A binder for this bacterial DUF7660 domain-containing protein faces a surface that mixes exposed aromatic rings with acidic side chains. Rings generally favor close nonpolar cover, while carboxylates need water, hydrogen bonds or positive charge. An 82-residue helical minibinder has to serve both at once. Nothing here is measured at the bench: the structures and all effects on binding are computed.

Target sequence: MSDLNDIEAAVNDEASFINFLNALAADWEEDQRKESLRPSSPYDAGANGWENVSAGDFLEAASAWARSTGGRAENDADKNPWRRAAEILHAGKFYE

Starting binder: QSPAEKIKAAFLAEIKELTEPGEESEEEIEEHVNLFQKAYVRRAKQAKNDPLLAESFSVASFLRAGIKKFKKLREAKKAAKQ

At the start, binder helices 2 and 4 surround target Y43, helix 3 lies against target F94 and Y95, and basic side chains meet target D44, E51, D57 and E96. Each design mutates the working design, the best binder so far, and is compared with it.

## Design 1: P51→K

The predicted effect of P51→K on binding is favorable. Neither side chain at this helix 3 position holds a steady target contact, so the benefit is probably indirect. Removing proline may let the start of the helix settle differently: neighboring D50 gains a hydrogen bond to target N5, and L52 reaches target H90. Binder R43 also bonds to the backbone of target G49, although L35 leaves target P42. K51 joins the working design.

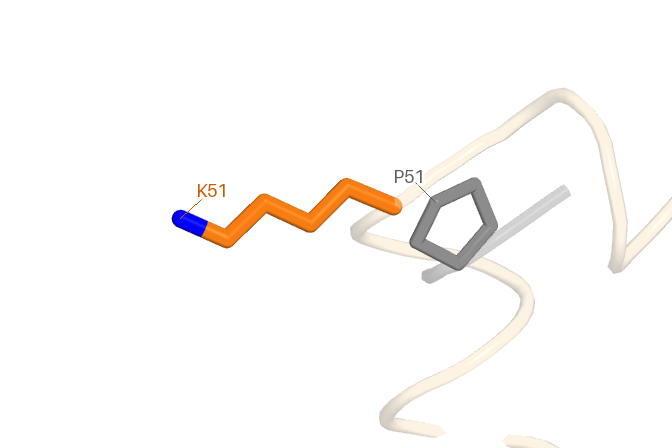
P51→K, with no target residue near enough to draw; close-ups show old side chains gray, new ones orange and target residues blue. These views use one predicted model apiece and draw its polar contacts as dashes; the text counts only contacts that most of the models share.

## Design 2: L52→M + E55→K

The L52→M + E55→K variant is predicted to be better able to bind the target. In helix 3, methionine keeps leucine's contacts with target W65, H90, A91 and F94 and adds E87. Binder E55 pairs with target R72 but sits near the like-charged E87; lysine instead forms a salt bridge with E87 and lies against W65. Turning repulsion into attraction plausibly helps, though the two contributions cannot be separated. Both mutations carry forward.

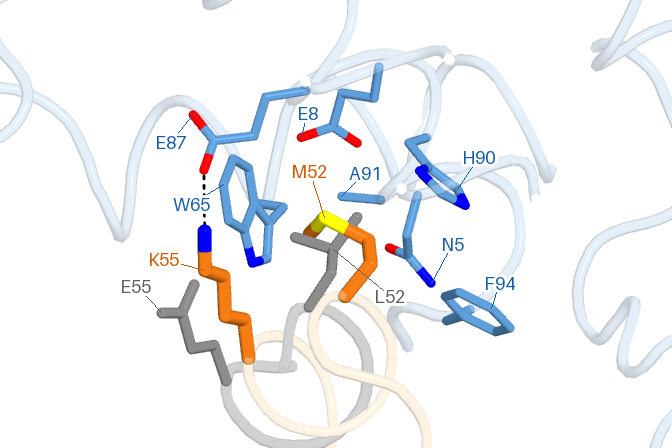
L52→M + E55→K amid target W65, E87, H90, A91 and F94.

## Design 3: L35→A + L53→Y

Were the binder to take on L35→A + L53→Y, the expected result would be a large loss of binding. Position 35, in helix 2, still touches target Y43, and position 53 still touches target F94, but binder R43 loses its bonds to target G49 and E51. Alanine may cover too little, or tyrosine may displace its neighbors. The pair is dropped.

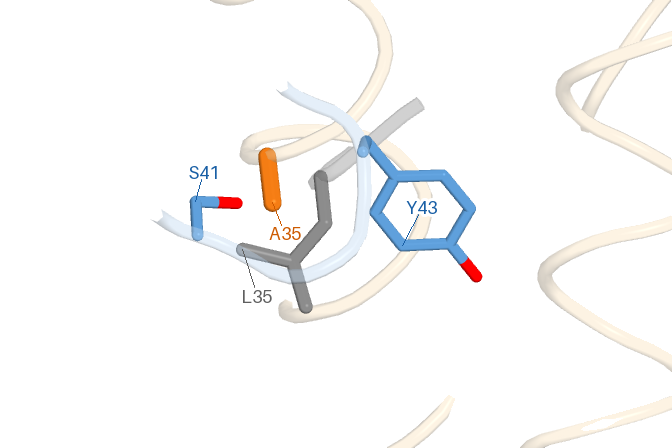
L35→A beside target S41 and Y43.

## Design 4: S56→I + K69→Y

Once S56→I + K69→Y is introduced, the modelled interaction weakens. Isoleucine adds target W65 to serine's contacts with F94 and Y95. In helix 4, tyrosine stays against target Y43 but trades lysine's bond to that residue's backbone and salt bridge with target E51 for a bond to the E51 backbone. Binder K68 also loses target D57. New packing here and elsewhere apparently fails to repay the lost charge pairs, and neither mutation is kept.

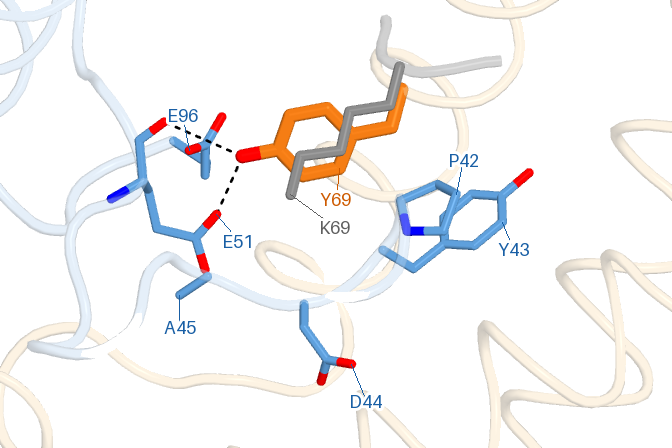
K69→Y among target Y43, D44, E51 and E96.

## Design 5: M52→W + F62→K

Under M52→W + F62→K, predicted binding is far worse. Tryptophan retains target H90 and F94 and reaches N5, but gives up W65, E87 and A91, suggesting that its rigid rings fit poorly. In helix 4, lysine exchanges a glancing contact with target Y43 for a salt bridge with E51, which does not rescue the pair. Both are discarded.

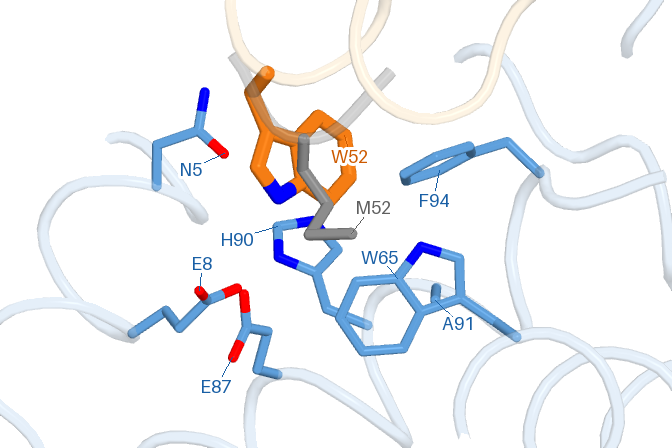
M52→W near target N5, W65, E87, H90, A91 and F94.

## Design 6: K8→R

Introducing K8→R leaves predicted affinity about the same. This helix 1 position keeps its charge and has no steady target contact either way. Binder K72 loses its salt bridge with target D57 at no evident cost. K8 stays.

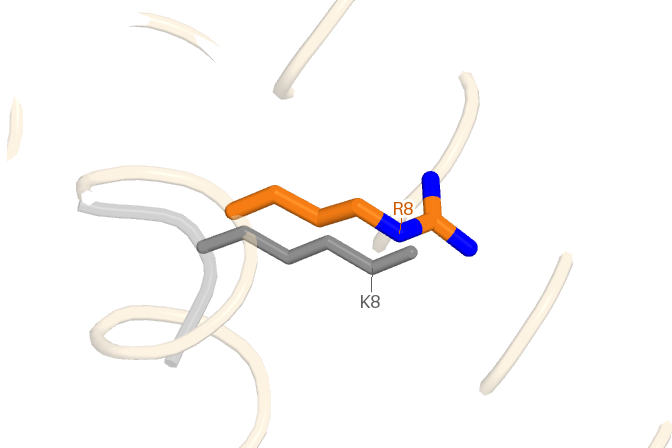
K8→R, with no target residue within drawing range.

## Design 7: D50→E + M52→S

The computed effect of D50→E + M52→S is strongly detrimental. In the loop before helix 3, the longer glutamate loses aspartate's hydrogen bond to target N5. Serine merely grazes target F94, probably leaving methionine's whole patch uncovered. The bonds from binder K55 to target E87 and from R43 to target G49 also disappear. The pair is rejected.

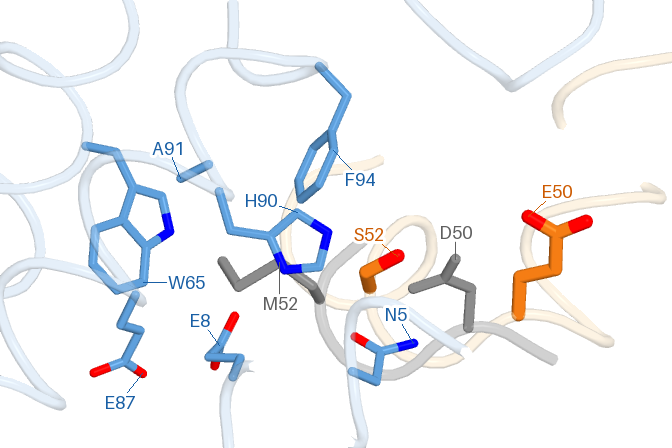
D50→E + M52→S with target N5, W65, E87, H90 and F94.

## Design 8: A65→S

The A65→S variant is predicted to be about as able to bind the target. This helix 4 residue stays against target E96 and adds a hydrogen bond to E51. That bond may only replace one made with water, yielding little net gain. A65 remains.

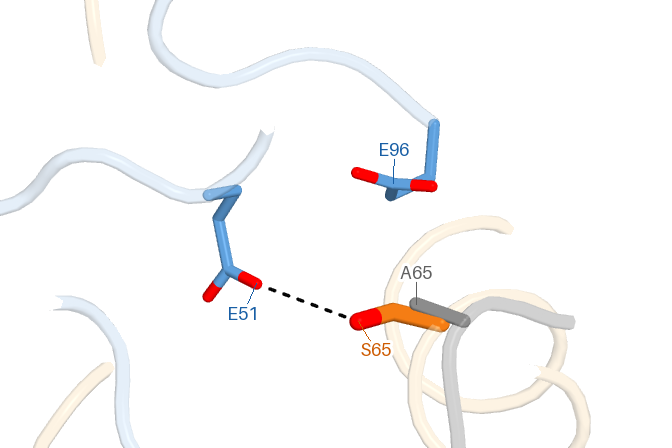
A65→S beside target E51 and E96.

## Design 9: E31→D

With E31→D, the expected result is essentially no change in binding. Neither acid at this helix 2 position engages the target steadily, and binder L73 leaves target P42 without apparent penalty. The working design keeps E31.

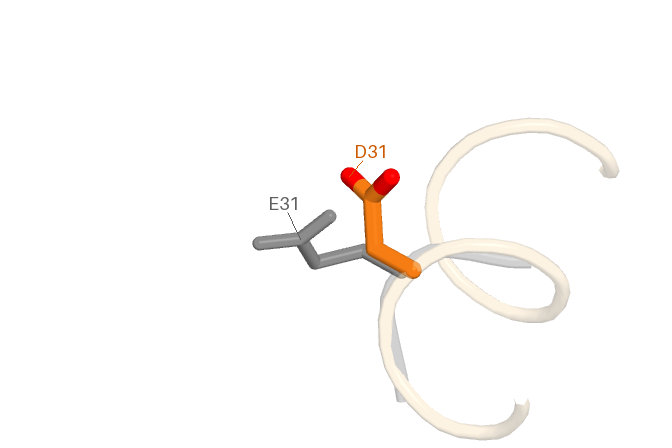
E31→D, with no target residue close enough to show.

## Design 10: L53→K + F70→M

Once L53→K + F70→M is introduced, the predicted interaction weakens sharply. Lysine abandons leucine's contact with target F94, while methionine in helix 4 still meets target Y43. Binder M52 loses target A91, and R43 loses target G49 and E51, as in design 3. Leucine at 53 may therefore help position its neighbors, though both designs include a second mutation. Neither change is retained.

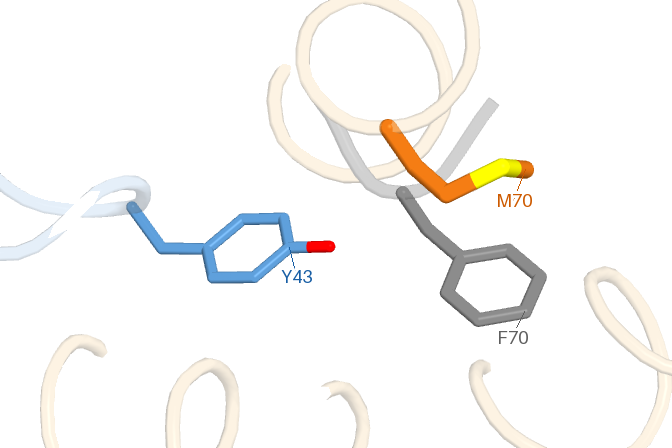
F70→M next to target Y43.

## Design 11: K51→N + S61→Y

Under K51→N + S61→Y, modelled binding is much worse. Position 51 only brushes target N5 in either form. In helix 4, tyrosine extends serine's contact with target E96 to F94 and Y95 and bonds to the F94 backbone, while binder K72 loses target D57. These contacts do not readily explain so large a decline. The pair is set aside.

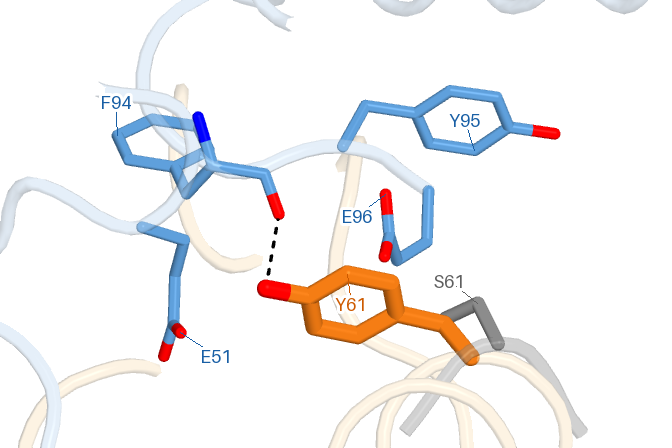
S61→Y among target E51, F94, Y95 and E96.

## Design 12: R42→K + F62→H

Introducing R42→K + F62→H raises predicted affinity. Lysine in helix 2 preserves the salt bridge with target D44, and histidine gives up phenylalanine's marginal contact with target Y43. Binder D50 gains target F94 as M52 loses target W65. The contacts offer no clear reason for the gain, and neither mutation can be credited alone. Both enter the working design.

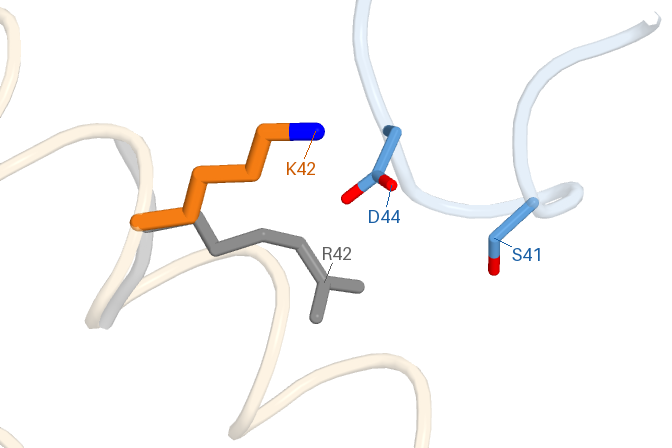
R42→K beside target S41 and D44.

## Design 13: T19→S

The predicted effect of T19→S is neutral. This binder loop position makes no lasting target contact with or without threonine's methyl group. Binder F70 slips off target Y43 at no apparent cost. T19 is retained.

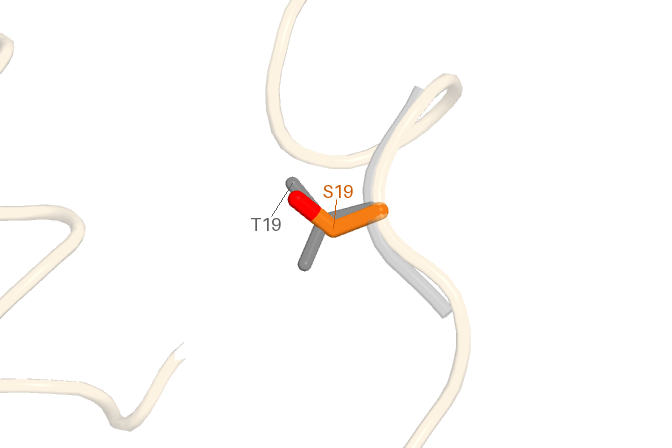
T19→S, with no target residue near enough to appear.

## Design 14: F11→Y + F70→M

The F11→Y + F70→M variant is expected to be far less able to bind the target. Tyrosine in helix 1 keeps contact with target Y43 and adds a hydrogen bond, but methionine only skims that ring, and binder K69 loses its bond to the backbone of target D44. The enclosure around Y43 may be loosening. F70→M features in two steep declines, though never alone. Both phenylalanines stay.

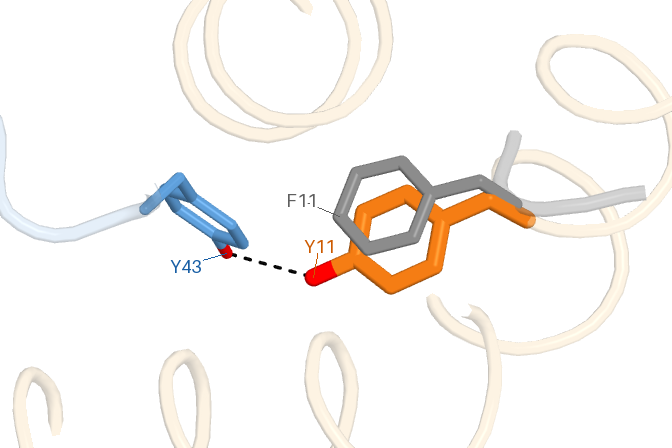
F11→Y against target Y43.

## Design 15: V33→L + V59→A

Were the binder to adopt V33→L + V59→A, predicted binding would hardly change. These positions, in helices 2 and 4, lack steady target contacts before and after. Binder R64 gains packing against target E96 while D50 loses target F94. The valines remain.

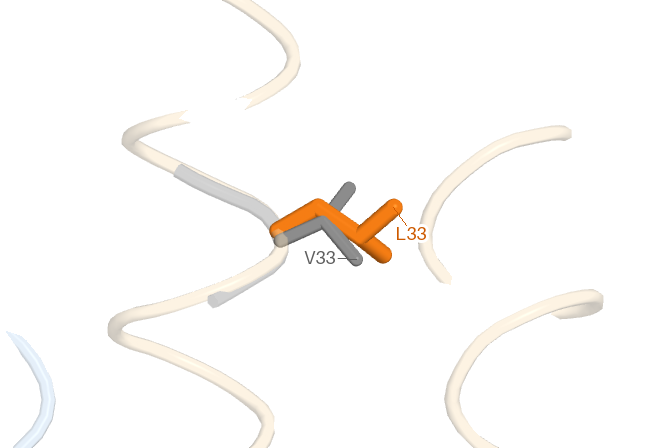
V33→L, with no target residue in drawing range.

## Design 16: A44→S + A65→S

Once A44→S + A65→S is introduced, the modelled interaction persists largely unaltered. Position 44, in helix 2, stays clear of the target. S65 again rests on target E96 and bonds to E51 without evident benefit, echoing design 8. Neither serine is adopted.

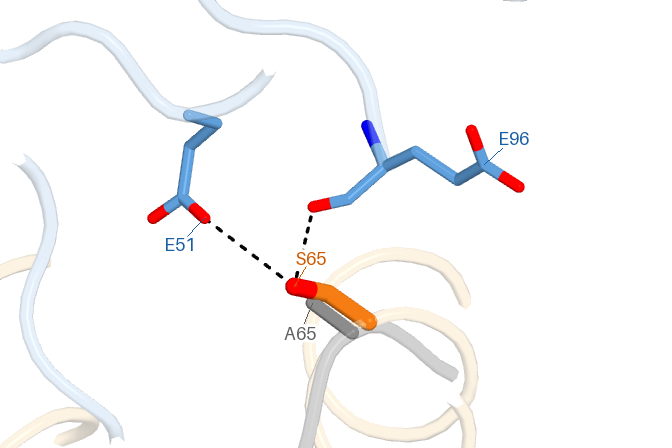
A65→S with target E51 and E96.

## Design 17: F11→G

Under F11→G, predicted binding is worse. Glycine removes the ring that rests against target Y43 and leaves no steady contact. This single mutation suggests that F11 matters, by covering Y43, supporting helix 1, or both. F11 is kept.

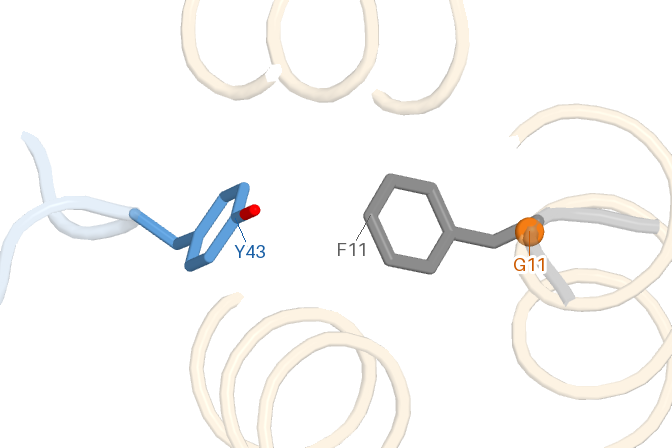
F11→G near target Y43.

## Design 18: A39→I + S56→R

Introducing A39→I + S56→R greatly lowers predicted affinity. In helix 2, isoleucine adds target S41 to alanine's contacts with Y43 and D44, while arginine keeps target F94 but loses Y95. Binder D50 leaves target N5 and F94, and R43 trades its bond to target G49 for a salt bridge with D44. Extra bulk at either position may push the surfaces out of register. The pair is dropped.

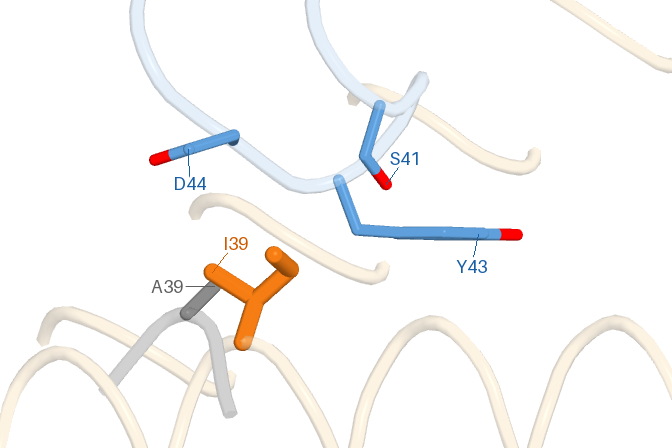
A39→I beside target S41, Y43 and D44.

## What the target wants

The best design is design 12, carrying R42→K + P51→K + L52→M + E55→K + F62→H. It is predicted to bind far better than the start, with a confidently modelled interface.

Final binder: QSPAEKIKAAFLAEIKELTEPGEESEEEIEEHVNLFQKAYVKRAKQAKNDKMLAKSFSVASHLRAGIKKFKKLREAKKAAKQ

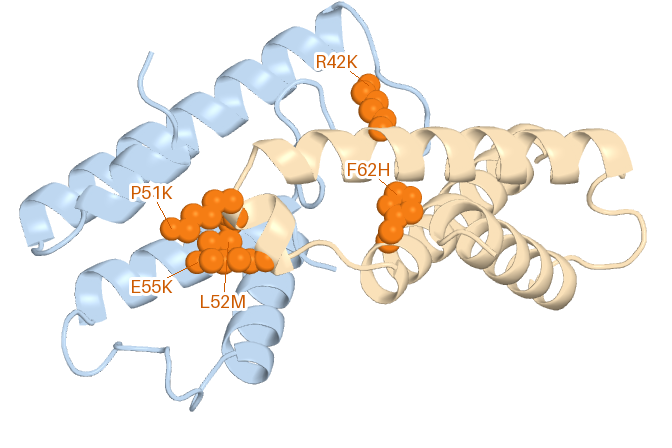
The final complex, with the target pale blue, the binder pale orange and side chains that differ from the start as orange spheres.

The predictions favor a largely nonpolar enclosure for target Y43, built from binder F11, L35, F36, A39, F70 and L73, with H32 supplying a hydrogen bond. Around target F94 they favor flexible methionine at 52, leucine at 53 and small serine at 56, with D50 bonding to target N5 and lysine in place of proline at 51.

They also favor positive charge facing the target's acids: binder K42 with D44, R43 and K69 with E51, K55 with E87, and K68 and K72 with D57, though K72's bridge appears dispensable.

The models argue against stripping the ring from binder position 11. More tentatively, since these mutations come in pairs, they disfavor bulk at 39, 56 and 61, very large or small residues at 52, and replacing L53, K69 or F70. An added hydrogen bond or contact is not, by itself, a sign of better predicted binding.